# Mutations in a minibinder against a Roadblock/LAMTOR2 domain-containing protein

A leucine on one strand of the target lay against both the first strand and the last helix of the starting binder. The target was a Roadblock/LAMTOR2 domain-containing protein from Streptomyces mobaraensis, and the binder was a 94-residue minibinder. All structures and binding effects described here were computed, not measured.

Target sequence: MNRMALPHRYATVPLTVLPARQAYARERIAGRQPAPGSSSTPGPGNPLCQGHTAMDKFSKVQELLDKSVEKVPELRRALVVGADGLLLFHSPADTHTDGEAQKRAAMASSLGSIVKQMAAAEGFGPVVQSLLEAENGVCLFGRIEHDTVIGLYASRGAEGDVAYELGVLLTALPELLVGDPRRLMISGAS

Starting binder: SPDEPLNVTLHFEFFDVDGVPWVKIVIKEDGSDKEVTLTMSIESLIKFLDENEEFYADFEEIKELTKIDPKDLTFDQEVILTTDFVRIFLLLNN

Predicted structure:
């Protein structure tokens, strides 16, 4: 069946996501005992995440990318790419429907994996950043936790300013992108 | 507030790029102006789901849907997969 020929290519879906604290409280009200050691659950707030929802953090990430792109005229694009090339954020935040942003994300992720393997083979330790310098442009890639890549794409002429912006993002984004949830679940589930 | 349920309205647009199926996802928080847009191939979306099996809303249904070639998914199947992707993504990042 050809999806482009289908009459309904758009969907609207309501969704409710329960916080871990509320889900835990409902279990206690139903008379179930949590596993031993879960008595410390009344203080679930992570101090770095206190008062912030996922939507607040995501809006802040997008704002930071947009501010960097606006601040440096040569900086054409900024992106945040999760493991396996998942495009998480892109600036400008214009339409993503042409697929170019996802292609960029896939290439940035692949490059990140290659440079990680190269550094490991030499015993250099974790990759901090990578530079692609071409005749008419530069790309700077930074790495944070969980194989997340920050990519900055710029024309020539302001490499120092672009590097400074990468440094700002490498400092700010880890706090907003609270690490791999699998690591958090492993500590609670094992 | 992180202590309350997160109520959102999702808007999906399914489209093709060079014959490859994609989705644009707009997540709008109910009762606010907060809005986030994600765009990905259905293949990438399925890879994320396969890596997060422990969180599936309906294990048997989602597991069977992730085995289908993205080009062969029906509209309803794409909606189900994409909804569960967003639920898990928000859960893991909240």
């Amino acid at each position: 069946m050809n999806r482009m020929a289908l009459p309904h290519r758009y969907a609207t879906v309501p969704l409710t996501v329960l916080p871990a604290r509320q889900a835990y409280a409902r279990e206690r009200i139903a008379g179930r005992q949590p596993a031993p050691g879960s008595s410390s659950t009344p203080g679930p707030g992570n101090p770095l995440c206190q008062g912030h929802t996922a939507m607040d953090k995501f809006s802040k990430v997008q704002e930071l990318l947009d501010k960097s792109v606006e601040k440096v005229p040569e900086l054409r694009r900024a992106l945040v790419v999760g493991a396996d090339g998942l495009l998480l954020f892109h600036s400008p935040a214009d339409t993503h429907t042409d697929g170019e942003a996802q292609k960029r994300a896939a290439m940035a992720s692949s490059l990140g994996s290659i440079v990680k393997q190269m550094a490991a083979a030499e015993g250099f330790g974790p990759v901090v950043q990578s530079l692609l310098e071409a005749e008419n442009g530069v790309c700077l890639f930074g790495r944070i936790e969980h194989d997340t890549v920050i990519g900055l794409y710029a024309s020539r002429g302001a490499e120092g300013d672009v590097a400074y912006e990468l440094g700002v993002l490498l400092t700010a984004l880890p706090e907003l992108l609270v690490g791999d949830p699998r690591r958090l679940m492993i500590s609670g589930a094992s | 507030s992180p202590d309350e349920p997160l109520n959102v309205t999702l808007h999906f647009e399914f489209f093709d790029v060079d014959g490859v199926p994609w989705v644009k996802i707009v997540i709008k928080e109910d009762g606010s102006d907060k809005e986030v847009t994600l765009t990905m191939s259905i293949e990438s979306l399925i890879k994320f789901l396969d890596e997060n099996e422990e969180f599936y809303a309906d294990f048997e249904e989602i597991k069977e849907l992730t085995k289908i070639d993205p080009k062969d998914l029906t509209f309803d199947q794409e909606v189900i997969l994409t909804t569960d992707f967003v639920r898990i993504f928000l859960l893991l990042n909240n």

Binder strand 1 paired backbone to backbone with target R9 to V17, while strand 3 and helix 3 covered a hydrophobic patch around target M55, F58 and L88. Each mutant was made from the template, the best design up to that point.

## N94Q

The binder's last residue, N94, hydrogen-bonded to the backbone of target A54. Where N94Q was made, predicted affinity was preserved, and the template stayed. Glutamine lost the bond and only grazed target V17 to A20 and A54, suggesting that the bond contributed little.

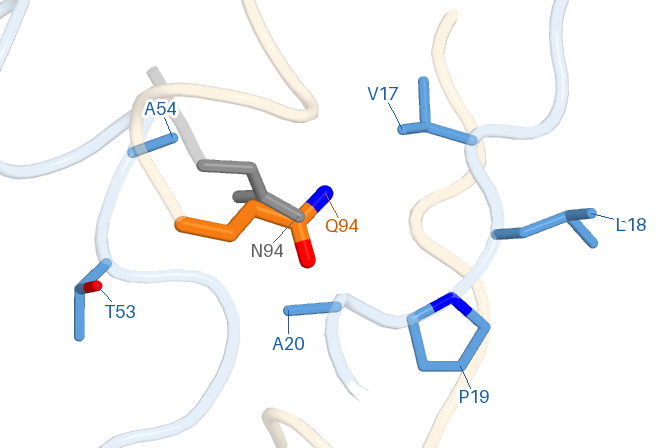
N94Q near target V17 to A20 and A54, with the old side chain gray, the new one orange and target residues blue. The close-ups each come from a single predicted structure, whose polar contacts are dashed; only those that persist from model to model count as bonds in the text.

## V8L

In binder strand 1, V8 paired with the backbone of target L15 and rested against that residue. Modelled binding by the V8L mutant resembled that of the template, so it was not kept. Leucine retained both contacts and reached target M55, but the pose shifted and binder L6 left M55, perhaps cancelling any gain.

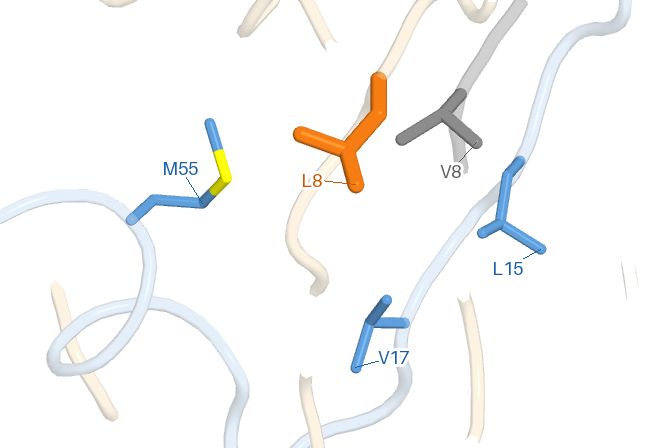
V8L beside target L15, V17 and M55.

## F14N, R87Q and L90E

Binder F14, in strand 1, paired with target R9. In helix 3, R87 touched target L15, and L90 touched target V17 and F58. Carrying F14N, R87Q and L90E, the binder formed a far weaker predicted interaction than the template. No reliable pose emerged. A charge on the hydrophobic patch was one plausible cause, but the mutations were not separated.

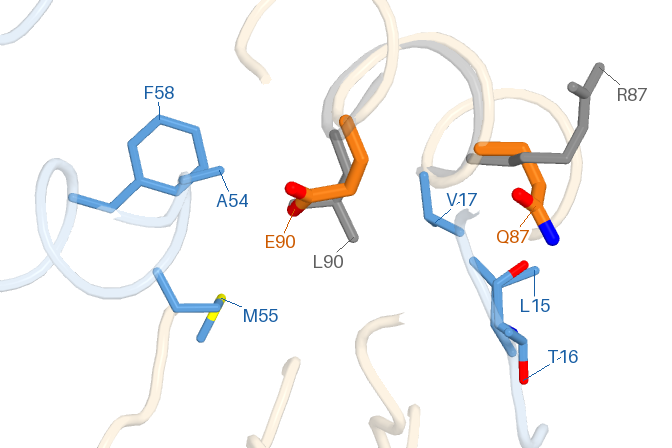
L90E and R87Q, laid onto the template's pose, near target L15, V17 and F58.

## P5L, M40K and N52E

The binder's loop residue P5 lay against target L18, M40 in strand 3 met target L86, and N52 in helix 1 had no stable partner. Following P5L, M40K and N52E, the target was predicted to be bound far worse. The binder's placement became uncertain. Lysine may have been costly beside target L86, though the other mutations could have contributed.

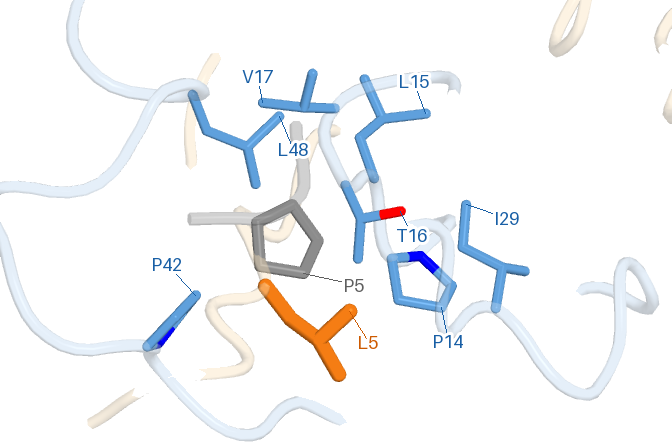
P5L with target P14 to V17.

## L90Y

Binder L90 sat against target V17 and F58. The L90Y substitution reduced computed affinity and was dropped. In a shifted pose, tyrosine touched target V17 and A54 but no longer F58. Its ring probably fitted poorly in the space leucine had filled.

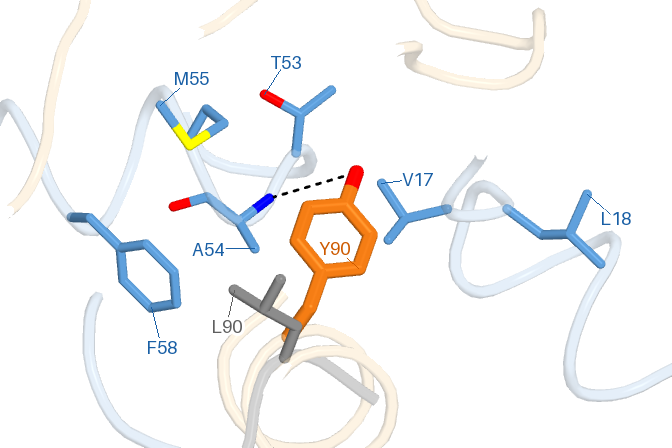
L90Y among target V17, A54 and F58.

## S44T and L90M

Binder S44, in helix 1, had no persistent target contact, while L90 bridged target V17 and F58. Where S44T and L90M were made, predicted affinity fell steeply. Without a dependable pose, contacts could not explain the loss. The earlier tyrosine result cast suspicion on replacing L90, but this pair isolated neither mutation.

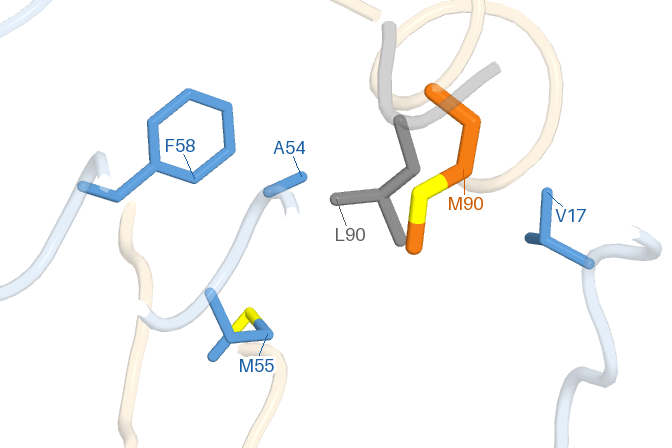
L90M, laid onto the template's pose, near target V17 and F58.

## L6P

In binder strand 1, L6 paired with the backbone of target V17 and touched target M55. Predicted binding by the L6P mutant trailed that of the template. The pose was unresolved, but proline lacks an amide hydrogen and restricts the backbone, so it likely disturbed strand pairing.

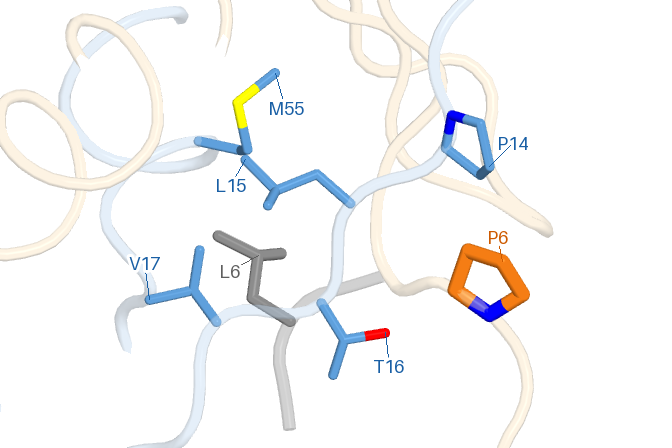
L6P, laid onto the template's pose, beside target V17 and M55.

## R87F

Binder R87 leaned on target L15 from helix 3. Carrying R87F, the binder formed a weaker modelled interaction than the template. It could not be placed reliably. Although the neighbour was hydrophobic, a rigid ring may have suited this position less than a flexible chain with a charged tip.

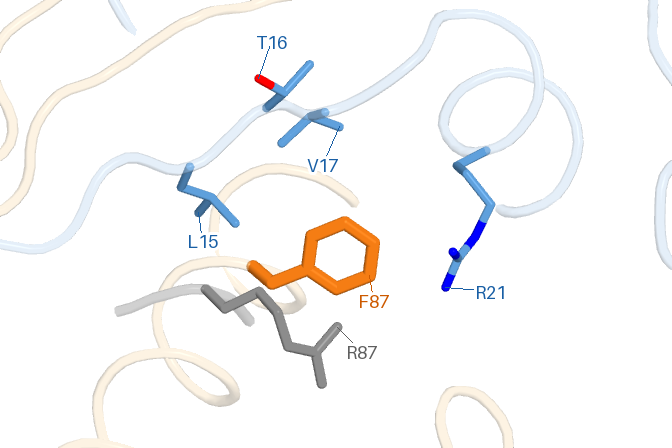
R87F with target L15 to V17 and R21.

## D3N, E4L and P70A

In the binder's loops, D3 formed a salt bridge with target R21, while E4 and P70 brushed target P19 and R3, respectively. Following D3N, E4L and P70A, the target was predicted to be bound about as well as by the template, which was retained. None of the new residues held a steady contact. The salt bridge was apparently dispensable, or was offset by gains such as a hydrogen bond from binder E13 to target H8.

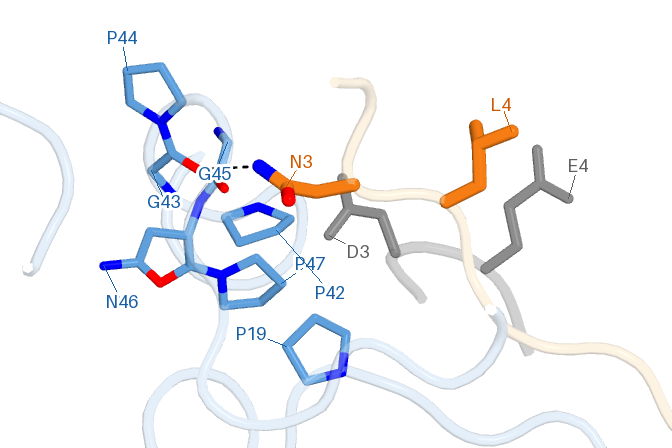
D3N and E4L with target P19 and P42 to P47.

## W22N and E35S

Binder W22, in strand 2, rested on target Q102, and E35, in strand 3, skimmed target M55. Together, W22N and E35S enhanced predicted affinity, and this mutant became the template. Both new residues touched the same partners lightly, and binder E78 moved its salt bridge from target R3 to R9. A small amide may have suited the polar Q102 better than a bulky indole, though E35S could have shared the credit.

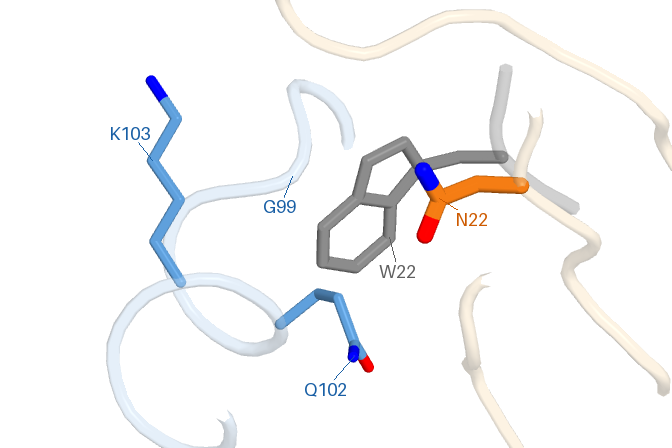
W22N beside target G99, Q102 and K103.

## N94Q on the W22N and E35S template

Binder N94 still bonded to the backbone of target A54. Where N94Q was made on this template, computed affinity climbed, and the mutation was carried forward. Glutamine again traded the bond for glancing contacts, now including target K57. These hardly explained the gain, and the differing outcomes suggested a dependence on the surrounding sequence.

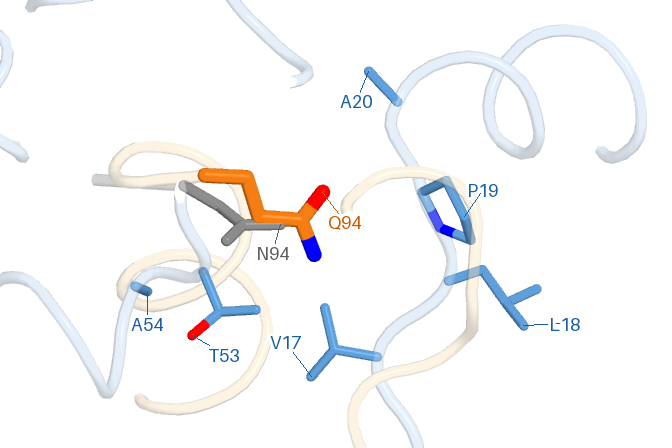
N94Q near target V17 to A20 and A54.

## R87K

Binder R87 remained against target L15. Predicted binding by the R87K mutant resembled that of the template, so arginine stayed. Lysine kept the contact. Set beside the phenylalanine result, this suggested a preference for a long, flexible, positive side chain.

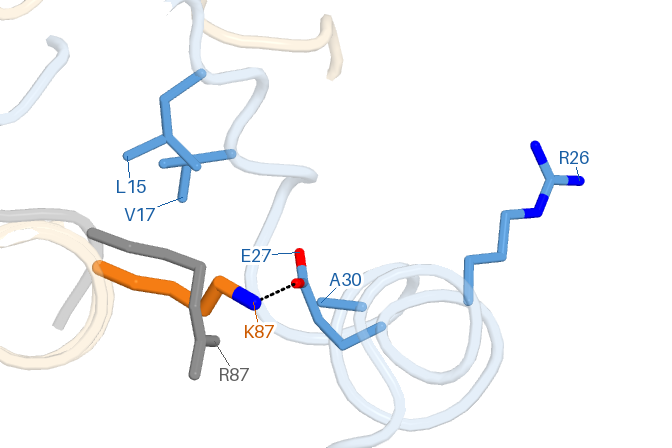
R87K with target L15, V17 and E27.

## V17E

The binder's own V17, in strand 1, sat against G99 in a target helix. Carrying V17E, the binder formed a far weaker computed interaction than the template. No trustworthy pose remained. Glycine allows close approach, and a carboxylate there may have lost hydration or been repelled by target D98 and E100.

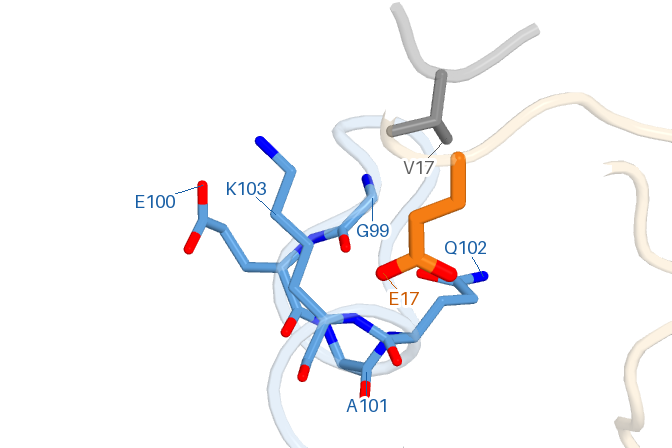
Binder V17E, laid onto the template's pose, beside target G99 to K103.

## I27L and F59L

Binder I27, in strand 2, touched target M55, whereas F59, in helix 2, had no regular target contact. Following I27L and F59L, the target was predicted to be bound far worse. The pose was uncertain. Either altered branching against target M55 or disturbed packing within the binder could have been responsible.

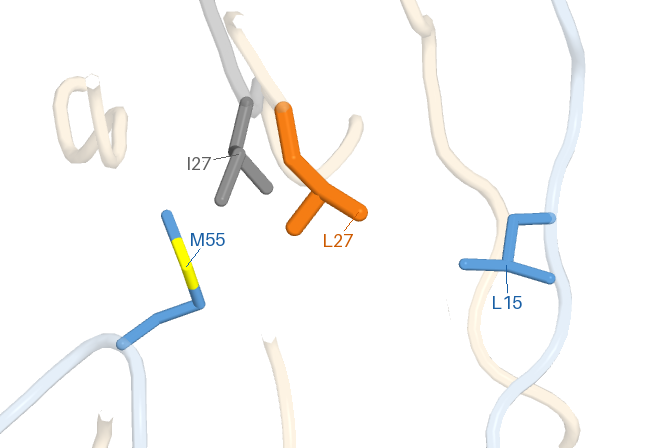
I27L, laid onto the template's pose, near target L15 and M55.

## V86E

Binder V86, in helix 3, pressed against target L15. The V86E substitution sharply reduced predicted affinity. The mutant had no well-defined pose, probably because covering that leucine now meant burying a charge.

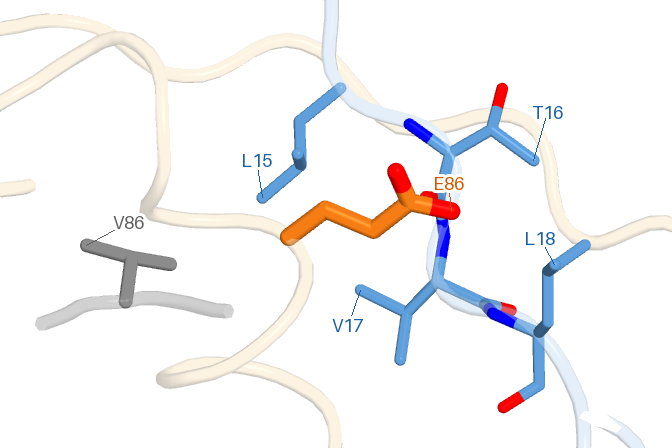
V86E, laid onto the template's pose, beside target L15 to L18.

## E13D, T39I and D50K

Binder E13, in strand 1, hydrogen-bonded to target H8 and Y10 and touched target T97. Binder T39, in strand 3, met target Q102, and D50, in helix 1, had no stable partner. Where E13D, T39I and D50K were made, modelled affinity rose, and all three entered the template.

Aspartate kept the bond to target H8 but lost that to Y10, and sat near the like-charged target D98. Isoleucine formed a backbone hydrogen bond with target L87 and nestled against L87, D98 and Q102, while lysine found no lasting contact. Closer attachment of strand 3 was a plausible explanation, although no mutant isolated it.

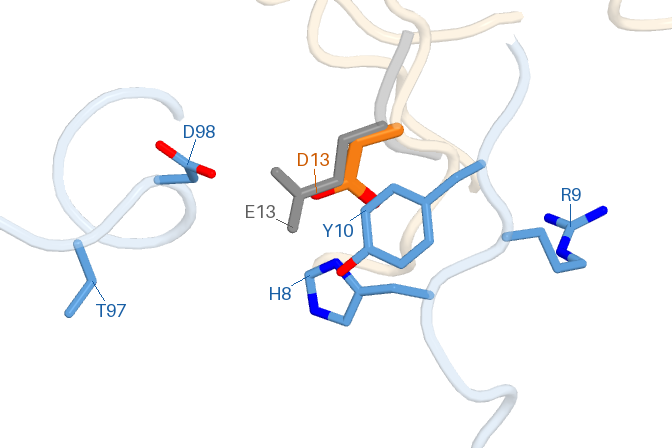
E13D among target H8, Y10, T97 and D98.

## N22Y

Binder N22 now lay against target Q102. Predicted binding by the N22Y mutant trailed far behind that of the template. Tyrosine still touched Q102, but binder V17 lost its packing against target K103, as did binder K24 against target D98. An aromatic ring may have held this helix away, consistent with the earlier gain when tryptophan was replaced.

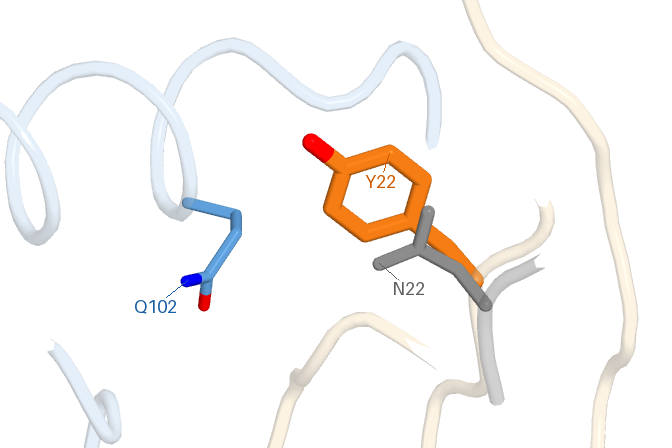
N22Y beside target Q102.

## S44T

In this template, binder S44 hydrogen-bonded to the backbone of target D84. Carrying S44T, the binder formed a stronger predicted interaction, and the mutation was kept. Threonine preserved the bond and added packing against D84, probably through its extra methyl group. This pointed to L90M as the liability in the earlier pair, although the templates differed.

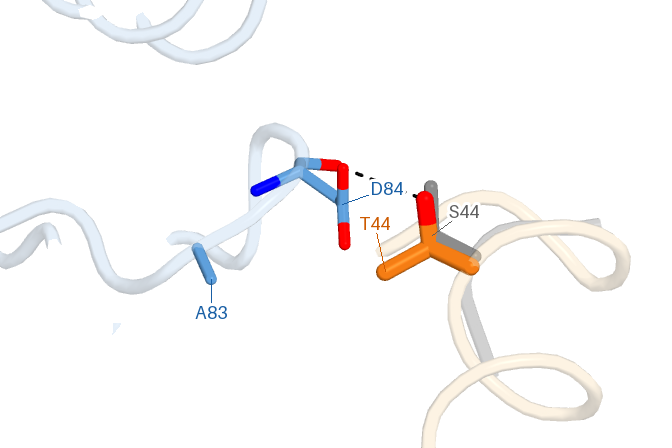
S44T beside target A83 and D84.

## The resulting design and the target's preferences

The best design carried E13D, W22N, E35S, T39I, S44T, D50K and N94Q. It was predicted to bind far better than the starting binder, with a confidently modelled interface in which binder Q94 now bonded to the backbone of target A20.

Final binder: SPDEPLNVTLHFDFFDVDGVPNVKIVIKEDGSDKSVTLIMSIETLIKFLKENEEFYADFEEIKELTKIDPKDLTFDQEVILTTDFVRIFLLLNQ

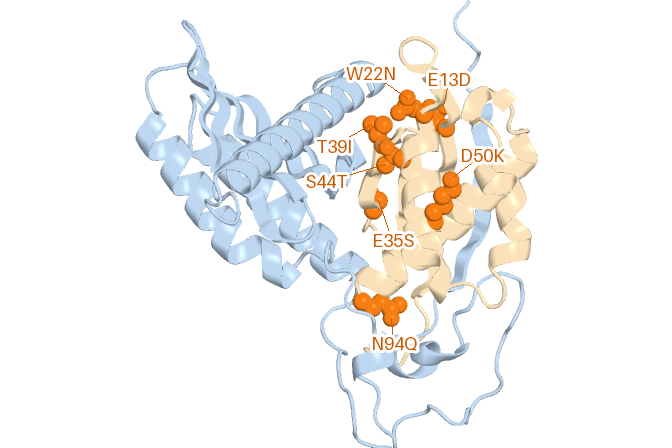
The whole final complex, with the target pale blue, the binder pale orange and side chains that differ from the start as orange spheres.

The predictions favored a binder whose positions 6 to 14 paired with target R9 to V17, backed by hydrophobic side chains over target L15, V17, M55 and F58. On the binder, that meant valine at 86, leucine at 90, valine or leucine at 8, and arginine or lysine at 87. Facing target D98 to K103, they favored a small nonpolar residue at binder position 17 and a small polar one at 22. Threonine at 44 suited the target's D84 loop. Isoleucine at 39 was supported only as part of a group, and glutamine at 94 on only one of two templates.

The predictions disfavored proline at binder position 6, glutamate at 17 or 86, and aromatic rings at 22, 87 or 90. They also argued for keeping binder F14, I27, M40 and F59, though less firmly, because these were changed only alongside other residues.